# Nanobody substitutions against a bacterial regulator of ribonuclease activity B domain

The starting design was a nanobody (VHH) modelled across the strands and adjoining helices of its target, a bacterial regulator of ribonuclease activity B domain-containing protein. All structures and substitution effects were inferred by computer prediction, not measured.

Target sequence: MTEPDIPREELEAMFEAIRENTEWDLDGDLLWGYFFTHSDRETLEKAAEALEADGYELVQIFEAEEDGKGLGEFFLHVERVETHSVDSLHKRNVALTEFADQLGLESYDGMDVGPVEYEEDED

Starting design: QVQLVESGGGLVQPGGSLRLSCAASGFTLSFFYMNWVRQPPGKGLEWVSDIDKITDSTTYADSVEGRFTIIRDNDKKMVYLQMTSLKTEDTAVYYCARGPRPWNYPGVVGPLDYEGQGTQVTVSS

Structure prediction before any mutation:
């Protein structure tokens, strides 16, 4: 059985940190981000098209830098408004790891989360 | 629209202190990782520090750890960089920046999705 790079225990810790430190509603929709790494920008553009067809929104493709120099590694960042539990996020990470493998990407790097932001809401 | 406006730079002697400010508008500050990056003369951008949006945990480049402190004030929509024990090597344009990254991601930060115009810090005898 293939284990994803982000163990379930880390997702449990993530959910606990959100409950302890924020007022975000984990039972509702949040803005989930997902990241992939590859050395070739064009291949990430193809991955972005496939993910957009599956309901993700492309945020950007960018090159990793250190000390002002490009590292020759690119990140793909996509987003989706949805609700996750630890179990559903774990399954999503497995699925995105398999997607990366099928396209020959170097890695699926994990996820980010935040509240959905509304332009007129100042709260 | 997202805006970040840095201020507080200036000329300071080695060993001195300076506090940089970043005024954020157009987004809810507490929803995003916030960063300081800098560009020394004749060099590219160098990551300095960030603050975690969930835990407020802070991280620093080795070259500034123990001397710089990133501070976020969500109510005032401000991010600060408190700098102490300044060295000539800290001379740079400093930028406040908003950038995505995976939760608990080690080390390398890619290009940021928004950054301000920068504020010049010059550390010189």
């Amino acid at each position: 059985m293939t284990e994803p790079d982000i163990p379930r225990e880390e997702l449990e810790a993530m959910f606990e940190a959100i409950r302890e430190n924020t007022e975000w509603d984990l039972d509702g929709d949040l803005l989930w981000g997902y990241f992939f790494t590859h050395s070739d920008r064009e291949t990430l553009e193809k991955a972005a098209e496939a993910l957009e067809a599956d309901g993700y929104e492309l945020v950007q493709i960018f090159e990793a830098e250190e000390d002002g120099k490009g590292l020759g590694e690119f990140f793909l960042h996509v987003e989706r408004v949805e609700t996750h539990s630890v179990d559903s996020l774990h399954k999503r990470n497995v699925a995105l790891t398999e997607f990366a493998d099928q396209l020959g990407l170097e890695s699926y790097d994990g996820m980010d989360v935040g509240p959905v932001e509304y332009e007129e809401d100042e709260d | 629209q997202v805006q970040l406006v840095e201020s507080g730079g200036g000329l300071v002697q080695p060993g001195g202190s300076l506090r940089l400010s970043c005024a954020a508008s157009g987004f809810t500050l507490s929803f995003f990782y916030m960063n300081w990056v800098r560009q020394p003369p004749g060099k590219g951008l160098e990551w300095v520090s960030d603050i975690d949006k969930i835990t407020d945990s802070t991280t620093y480049a080795d070259s500034v750890e123990g001397r710089f402190t990133i501070i976020r004030d969500n109510d005032k929509k401000m991010v600060y960089l408190q700098m102490t024990s300044l060295k000539t090597e800290d001379t740079a344009v400093y930028y406040c920046a908003r950038g995505p990254r995976p939760w608990n991601y080690p080390g390398v930060v890619g290009p940021l999705d928004y950054e301000g115009q920068g504020t010049q810090v010059t550390v010189s005898s």

Numbering is sequential along each chain, not an antibody scheme. The binder's Thr28, Phe31 and Phe32 met the target loop carrying Pro115 and Glu117. Binder Lys53 formed a salt bridge with target Asp112, while binder Ile54 lay against target Ala17, Ile18 and Trp24. The nanobody's long CDR3 loop covered the target's Phe35, Phe62, Phe75 and His77. Each mutant was made from, and compared with, the best design so far, called the incumbent.

## W103R and N104R

Applied to the starting design, W103R and N104R were predicted to benefit binding. Binder Trp103 had rested on target Met14, whereas Arg103 lay against target Ile6 and formed a salt bridge with Glu10. Binder Asn104 had lacked a steady partner, but Arg104 made a hydrogen bond to target Ser107 and a salt bridge with Asp109. Both arginine backbones also hydrogen-bonded to that aspartate.

Positive charge probably suited this acidic patch, although neither substitution was tested alone. Both were carried forward.

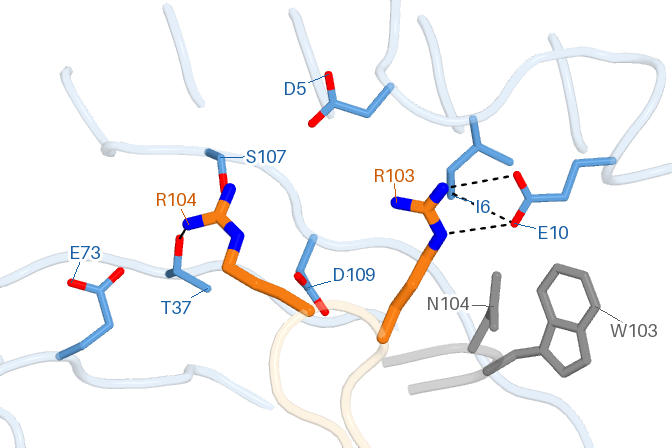
W103R and N104R near target Ile6, Glu10, Ser107 and Asp109, with the old binder laid onto the new pose, old side chains gray, new ones orange and target residues blue. Only one of the repeated predictions is pictured each time, with dashes for its possible hydrogen bonds; some don't hold up in repeat predictions, and the text doesn't count them.

## T55I and R104E

Set against the incumbent, T55I with R104E was at a large disadvantage in predicted binding. Binder Ile55 leaned on target Asn21, which threonine had only grazed. Binder Glu104 kept the backbone hydrogen bond to target Asp109, but lost the bond to Ser107 and replaced the salt bridge with like charges close together. Repulsion was a plausible cause, though Ile55 may have contributed. Neither was kept.

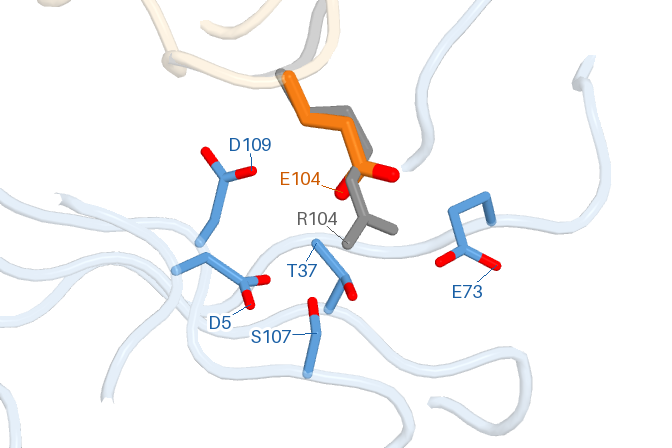
R104E beside target Ser107 and Asp109.

## I54L

The I54L mutant was predicted to perform worse than the incumbent. Binder Leu54 still touched target Ala17, Ile18 and Trp24, and added a backbone hydrogen bond to Asn21. Nearby, however, binder Phe31 replaced Lys53 against target Trp24, and binder Thr28 and Phe31 lost contacts with target Glu117. Leucine's different branching may have unsettled its neighbours, and isoleucine stayed.

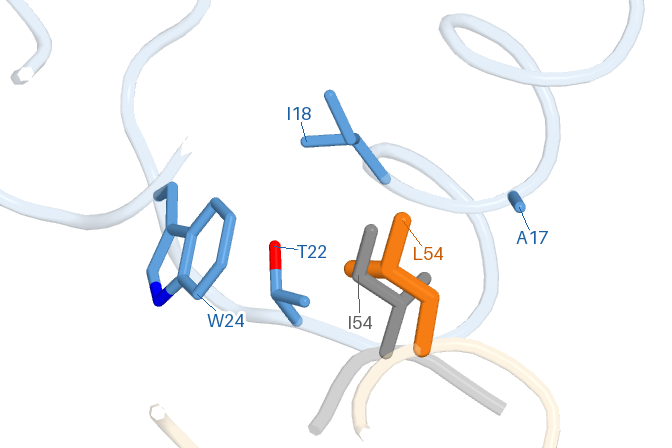
I54L among target Ala17, Ile18 and Trp24.

## I54V

I54V was predicted to be detrimental to binding. Binder Val54 met the same target residues as isoleucine, Ala17, Ile18 and Trp24, so the contacts alone did not explain the result. Being a carbon smaller, valine perhaps filled this hydrophobic patch less well. The incumbent stood.

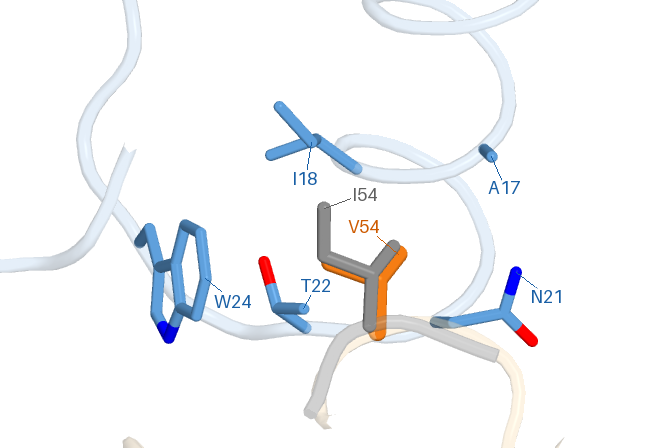
I54V facing target Ala17, Ile18 and Trp24.

## F32Y

Between F32Y and the incumbent, the predicted binding advantage went to the mutant. Binder Phe32 had no steady target contact in the incumbent, whereas Tyr32 hydrogen-bonded to target Glu117. Tyrosine keeps the aromatic ring and adds a hydroxyl, which probably gave the carboxylate a partner at little structural cost. F32Y was carried forward.

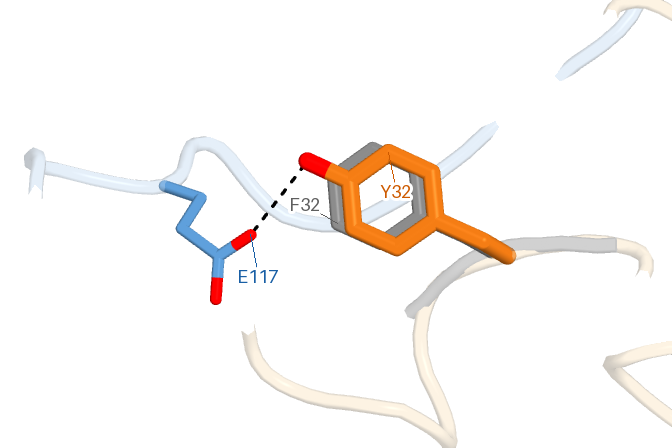
F32Y next to target Glu117.

## Y32Q and K53R

The mutant carrying Y32Q and K53R performed about on par with the incumbent in the predictions. Binder Gln32 lost the hydrogen bond to target Glu117. Binder Arg53 reproduced lysine's interactions with the target: contact with Trp24, a salt bridge with Asp112 and a hydrogen bond to the Val113 backbone. Binder Tyr33 also gained a hydrogen bond to target Asp112, so gains may have offset the loss. The pair was not adopted.

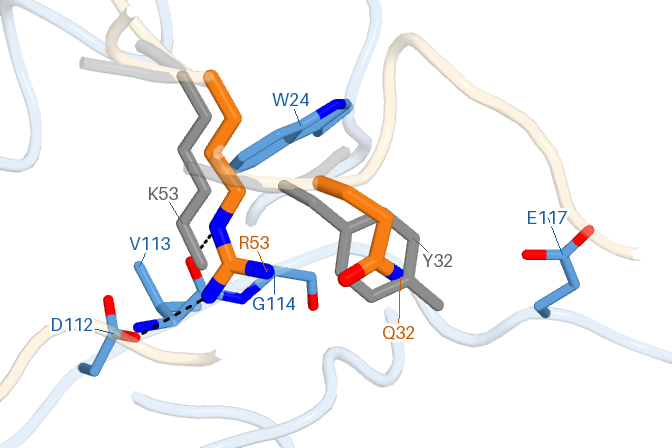
K53R and Y32Q with target Trp24, Asp112, Val113 and Glu117.

## P100Y and R104A

Together, P100Y and R104A were predicted to be roughly neutral for binding. Binder Pro100 had touched target Phe35 and Phe62. In a shifted pose, its replacement reached target Phe35, Phe75 and Asp112 and hydrogen-bonded to Asp109. Binder Ala104 lost the salt bridge to that same Asp109 but kept the backbone bond. Either tyrosine compensated or the arginine side chain mattered little. The incumbent remained.

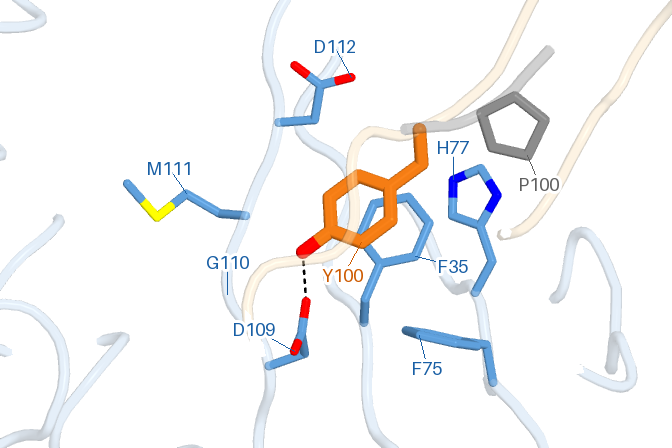
P100Y near target Phe35, Phe75, Asp109 and Asp112.

## V108L

Compared with the incumbent, V108L had the advantage in computed binding. Binder Val108 had touched Ala64 and Glu65 in a target loop. Leu108 kept target Ala64 and reached Phe62 and Phe75 on the strands, while binder Tyr105 also settled against that alanine. The longer side chain probably gave better hydrophobic coverage of the aromatic surface. V108L joined the incumbent.

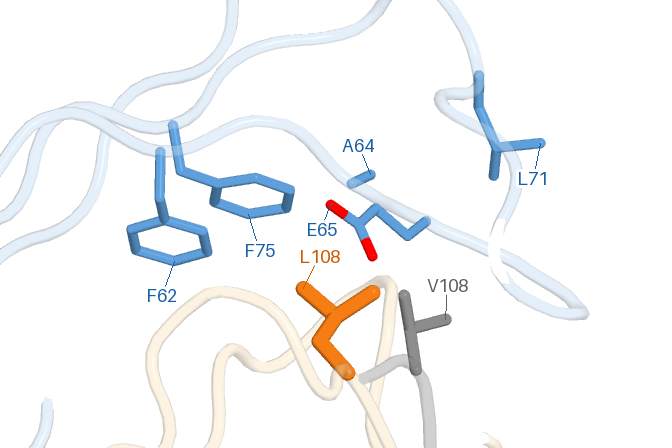
V108L beside target Phe62, Ala64, Glu65 and Phe75.

## R104Y and L108M

The mutant with R104Y and L108M was predicted to perform far worse than the incumbent. Binder Arg104 had hydrogen-bonded to target Thr37 and, through its backbone, Asp109, while Tyr104 only brushed the aspartate. Binder Met108 left target Phe62 and Phe75, lying instead against Ala64 and Leu71. Either the polar or the hydrophobic losses could have been responsible, and both substitutions were dropped.

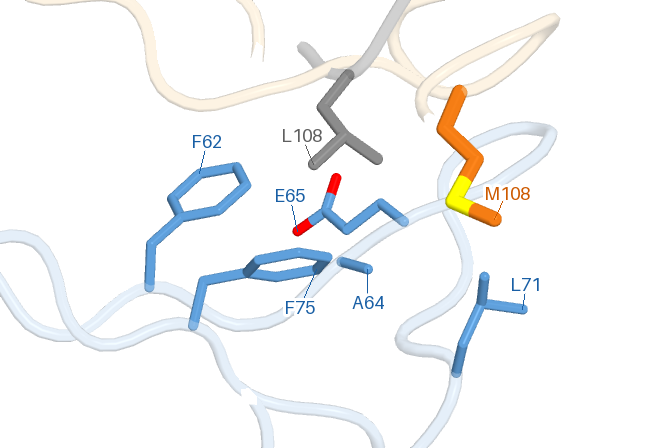
L108M with target Phe62, Ala64, Leu71 and Phe75.

## R98G

R98G was predicted to be strongly detrimental to binding. Neither arginine nor glycine at binder position 98 held a steady target contact. Yet binder Thr28 and Tyr32 lost hydrogen bonds to target Glu117, and binder Lys53 came away from target Trp24. Arg98, at the base of CDR3, may have supported the binding loops in a way that flexible glycine could not. It was retained.

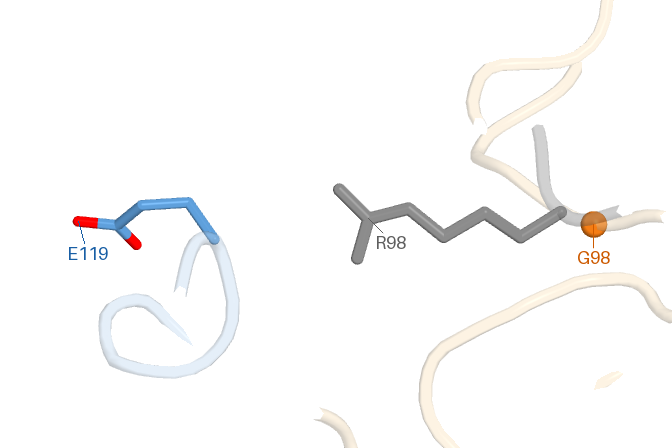
R98G shown with target Glu119.

## K53W and P111G

For K53W with P111G, the binding prediction heavily favored the incumbent. Binder Lys53 had engaged target Trp24, Asp112 and Val113, and binder Pro111 had rested on target Phe62. The mutant could not be placed reliably, so its contacts were unknown. Exchanging a charge for a bulky ring, loosening CDR3, or both might have done the damage. Neither change was kept.

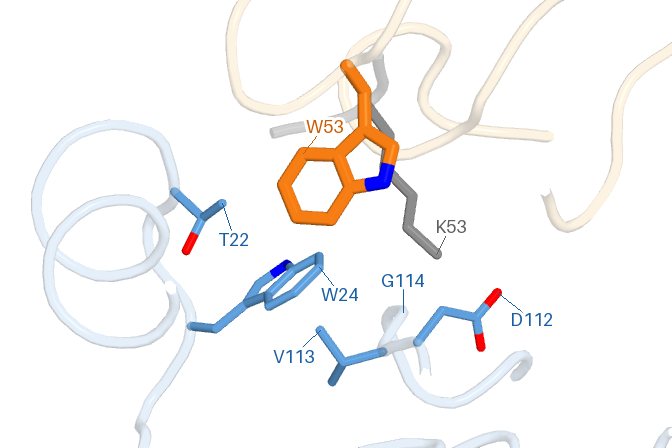
K53W with target Trp24, Asp112 and Val113.

## P100A

The P100A mutant was predicted to fare worse than the incumbent. Binder Pro100 had sat against target Phe35 and His77, but alanine only skimmed these and Asp112. Proline's ring probably supplied both contact surface and loop stiffness. The earlier tie involving tyrosine hinted that another side chain could cover this site, although that mutant had a second substitution. Proline stayed.

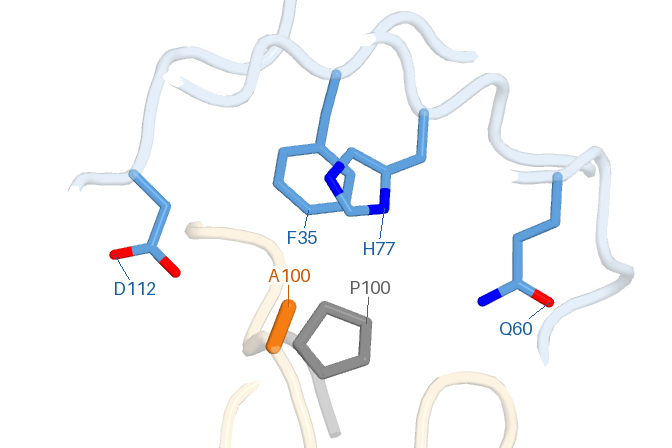
P100A near target Phe35, His77 and Asp112.

## P111L

Applied to the incumbent, P111L was predicted to harm binding. Binder Leu111 kept proline's contact with target Phe62 and added Phe35. Other CDR3 contacts rearranged: binder Arg101 gained a backbone hydrogen bond to target Asp112, but binder Arg103 and Arg104 lost theirs to target Asp109. The altered loop apparently cost more than the added packing returned, and the substitution was discarded.

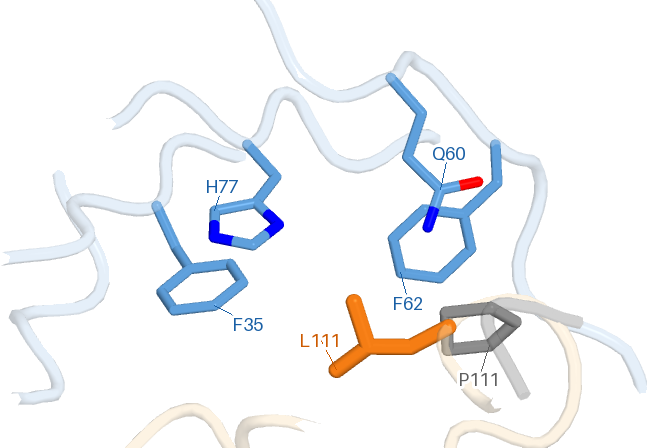
P111L beside target Phe35 and Phe62.

## F27W

Between F27W and the incumbent, predicted binding favored the incumbent by a wide margin. Both rings at binder position 27 only grazed target Glu117. Farther away, binder Leu108 lost target Phe62 and Ala64, and binder Pro100 exchanged target His77 for Phe62. Local contacts did not explain the drop, though the larger ring may have disturbed the nanobody's own loop packing. Phe27 remained.

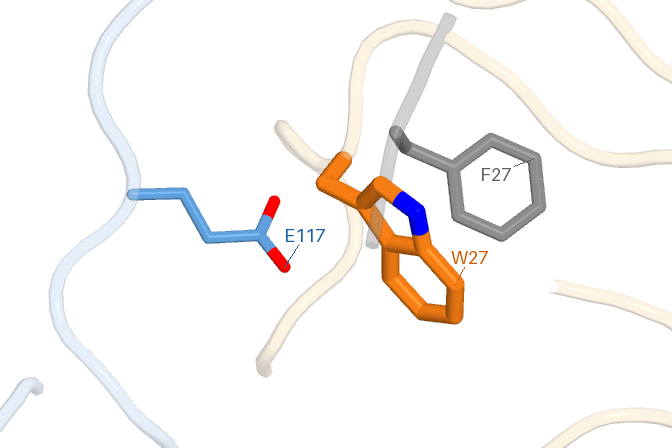
F27W near target Glu117.

## K53F

The K53F mutant was predicted to perform far worse than the incumbent, and no trustworthy model of its complex emerged. Phenylalanine cannot reproduce binder Lys53's salt bridge with target Asp112 or its hydrogen bond to the target's Val113 backbone. Read alongside the arginine and tryptophan mutants, this single substitution suggested that the site needed a long, positively charged hydrogen-bond donor. Lysine was kept.

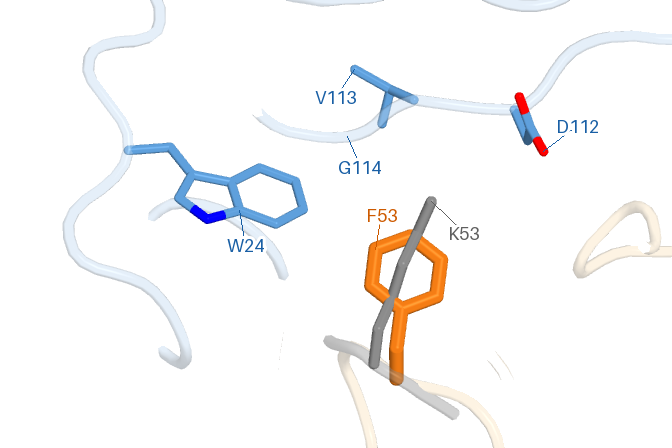
K53F with target Trp24, Asp112 and Val113.

## F31K and I54L

In combination, F31K and I54L were predicted to be highly detrimental to binding. Binder Lys31 kept phenylalanine's contact with target Pro115, reached target Leu31 and formed a salt bridge with Glu117. However, binder Thr28 and Tyr32 lost hydrogen bonds to that glutamate, and binder Leu54 traded target Ala17 for Val113. I54L had already hurt an earlier incumbent, so lysine's share was uncertain, but the new salt bridge did not rescue the pair. Both were dropped.

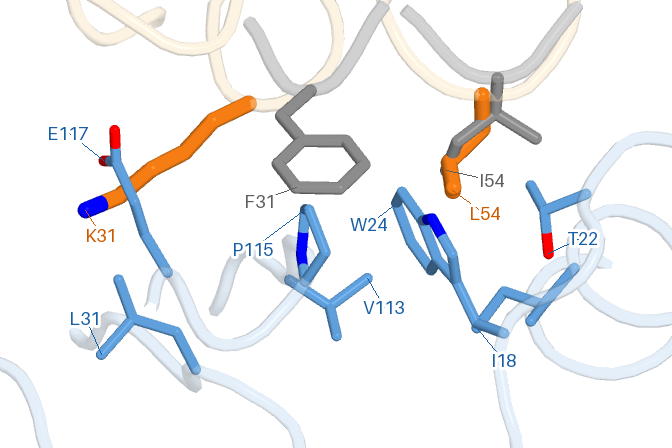
I54L and F31K among target Ile18, Trp24, Pro115 and Glu117.

## T28H

Against the incumbent, T28H was at a disadvantage in predicted binding. Like threonine, binder His28 hydrogen-bonded to target Glu117 through both backbone and side chain, and it also pressed against that residue. The contacts offered no clear reason for the decline. Threonine was retained.

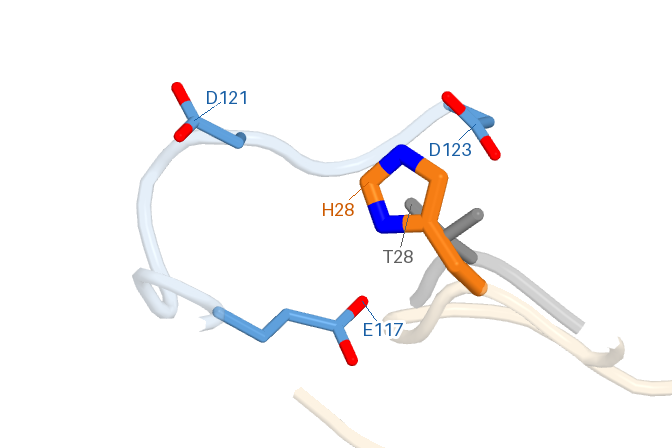
T28H with target Glu117, Asp121 and Asp123.

## The resulting design and what the target wants

The best design overall carried F32Y, W103R, N104R and V108L. It was predicted to bind far better than the start, with moderate confidence in the modelled interface.

Final design: QVQLVESGGGLVQPGGSLRLSCAASGFTLSFYYMNWVRQPPGKGLEWVSDIDKITDSTTYADSVEGRFTIIRDNDKKMVYLQMTSLKTEDTAVYYCARGPRPRRYPGLVGPLDYEGQGTQVTVSS

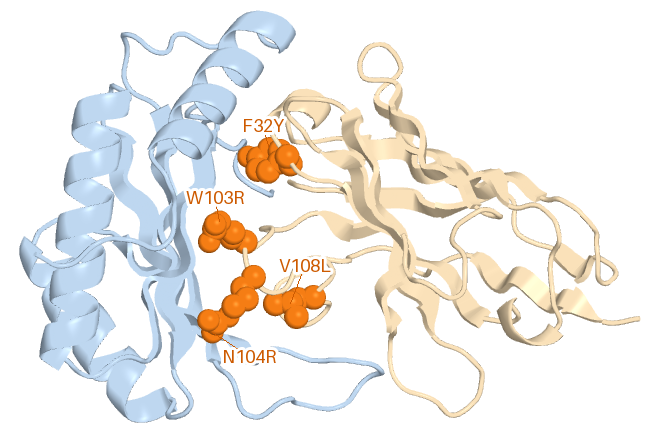
The whole final complex, with the target pale blue, the binder pale orange and side chains that differ from the start as orange spheres.

The predictions favored a binder that gave the target's acidic residues charged or polar partners. That meant lysine, or possibly arginine, at binder position 53 for target Asp112, and binder Thr28 and Tyr32 for target Glu117. Binder Arg103 and Arg104 were favored as a pair near target Glu10 and Asp109, although the charge at 104 was not shown to be essential.

On the hydrophobic surfaces, shape appeared to matter. The predictions favored binder Ile54 over leucine or valine beside target Ile18 and Trp24, and binder Pro100, Leu108 and Pro111 over the aromatic face of the strands, which binder Pro102 and Tyr105 also covered.

In the binder, they disfavored aromatic rings at 53 and histidine at 28 and, on the weaker evidence of paired substitutions, glutamate or tyrosine at 104, methionine at 108 and lysine at 31. They also favored leaving binder Phe27 and Arg98 alone, since replacing either was very costly despite how little they touched the target.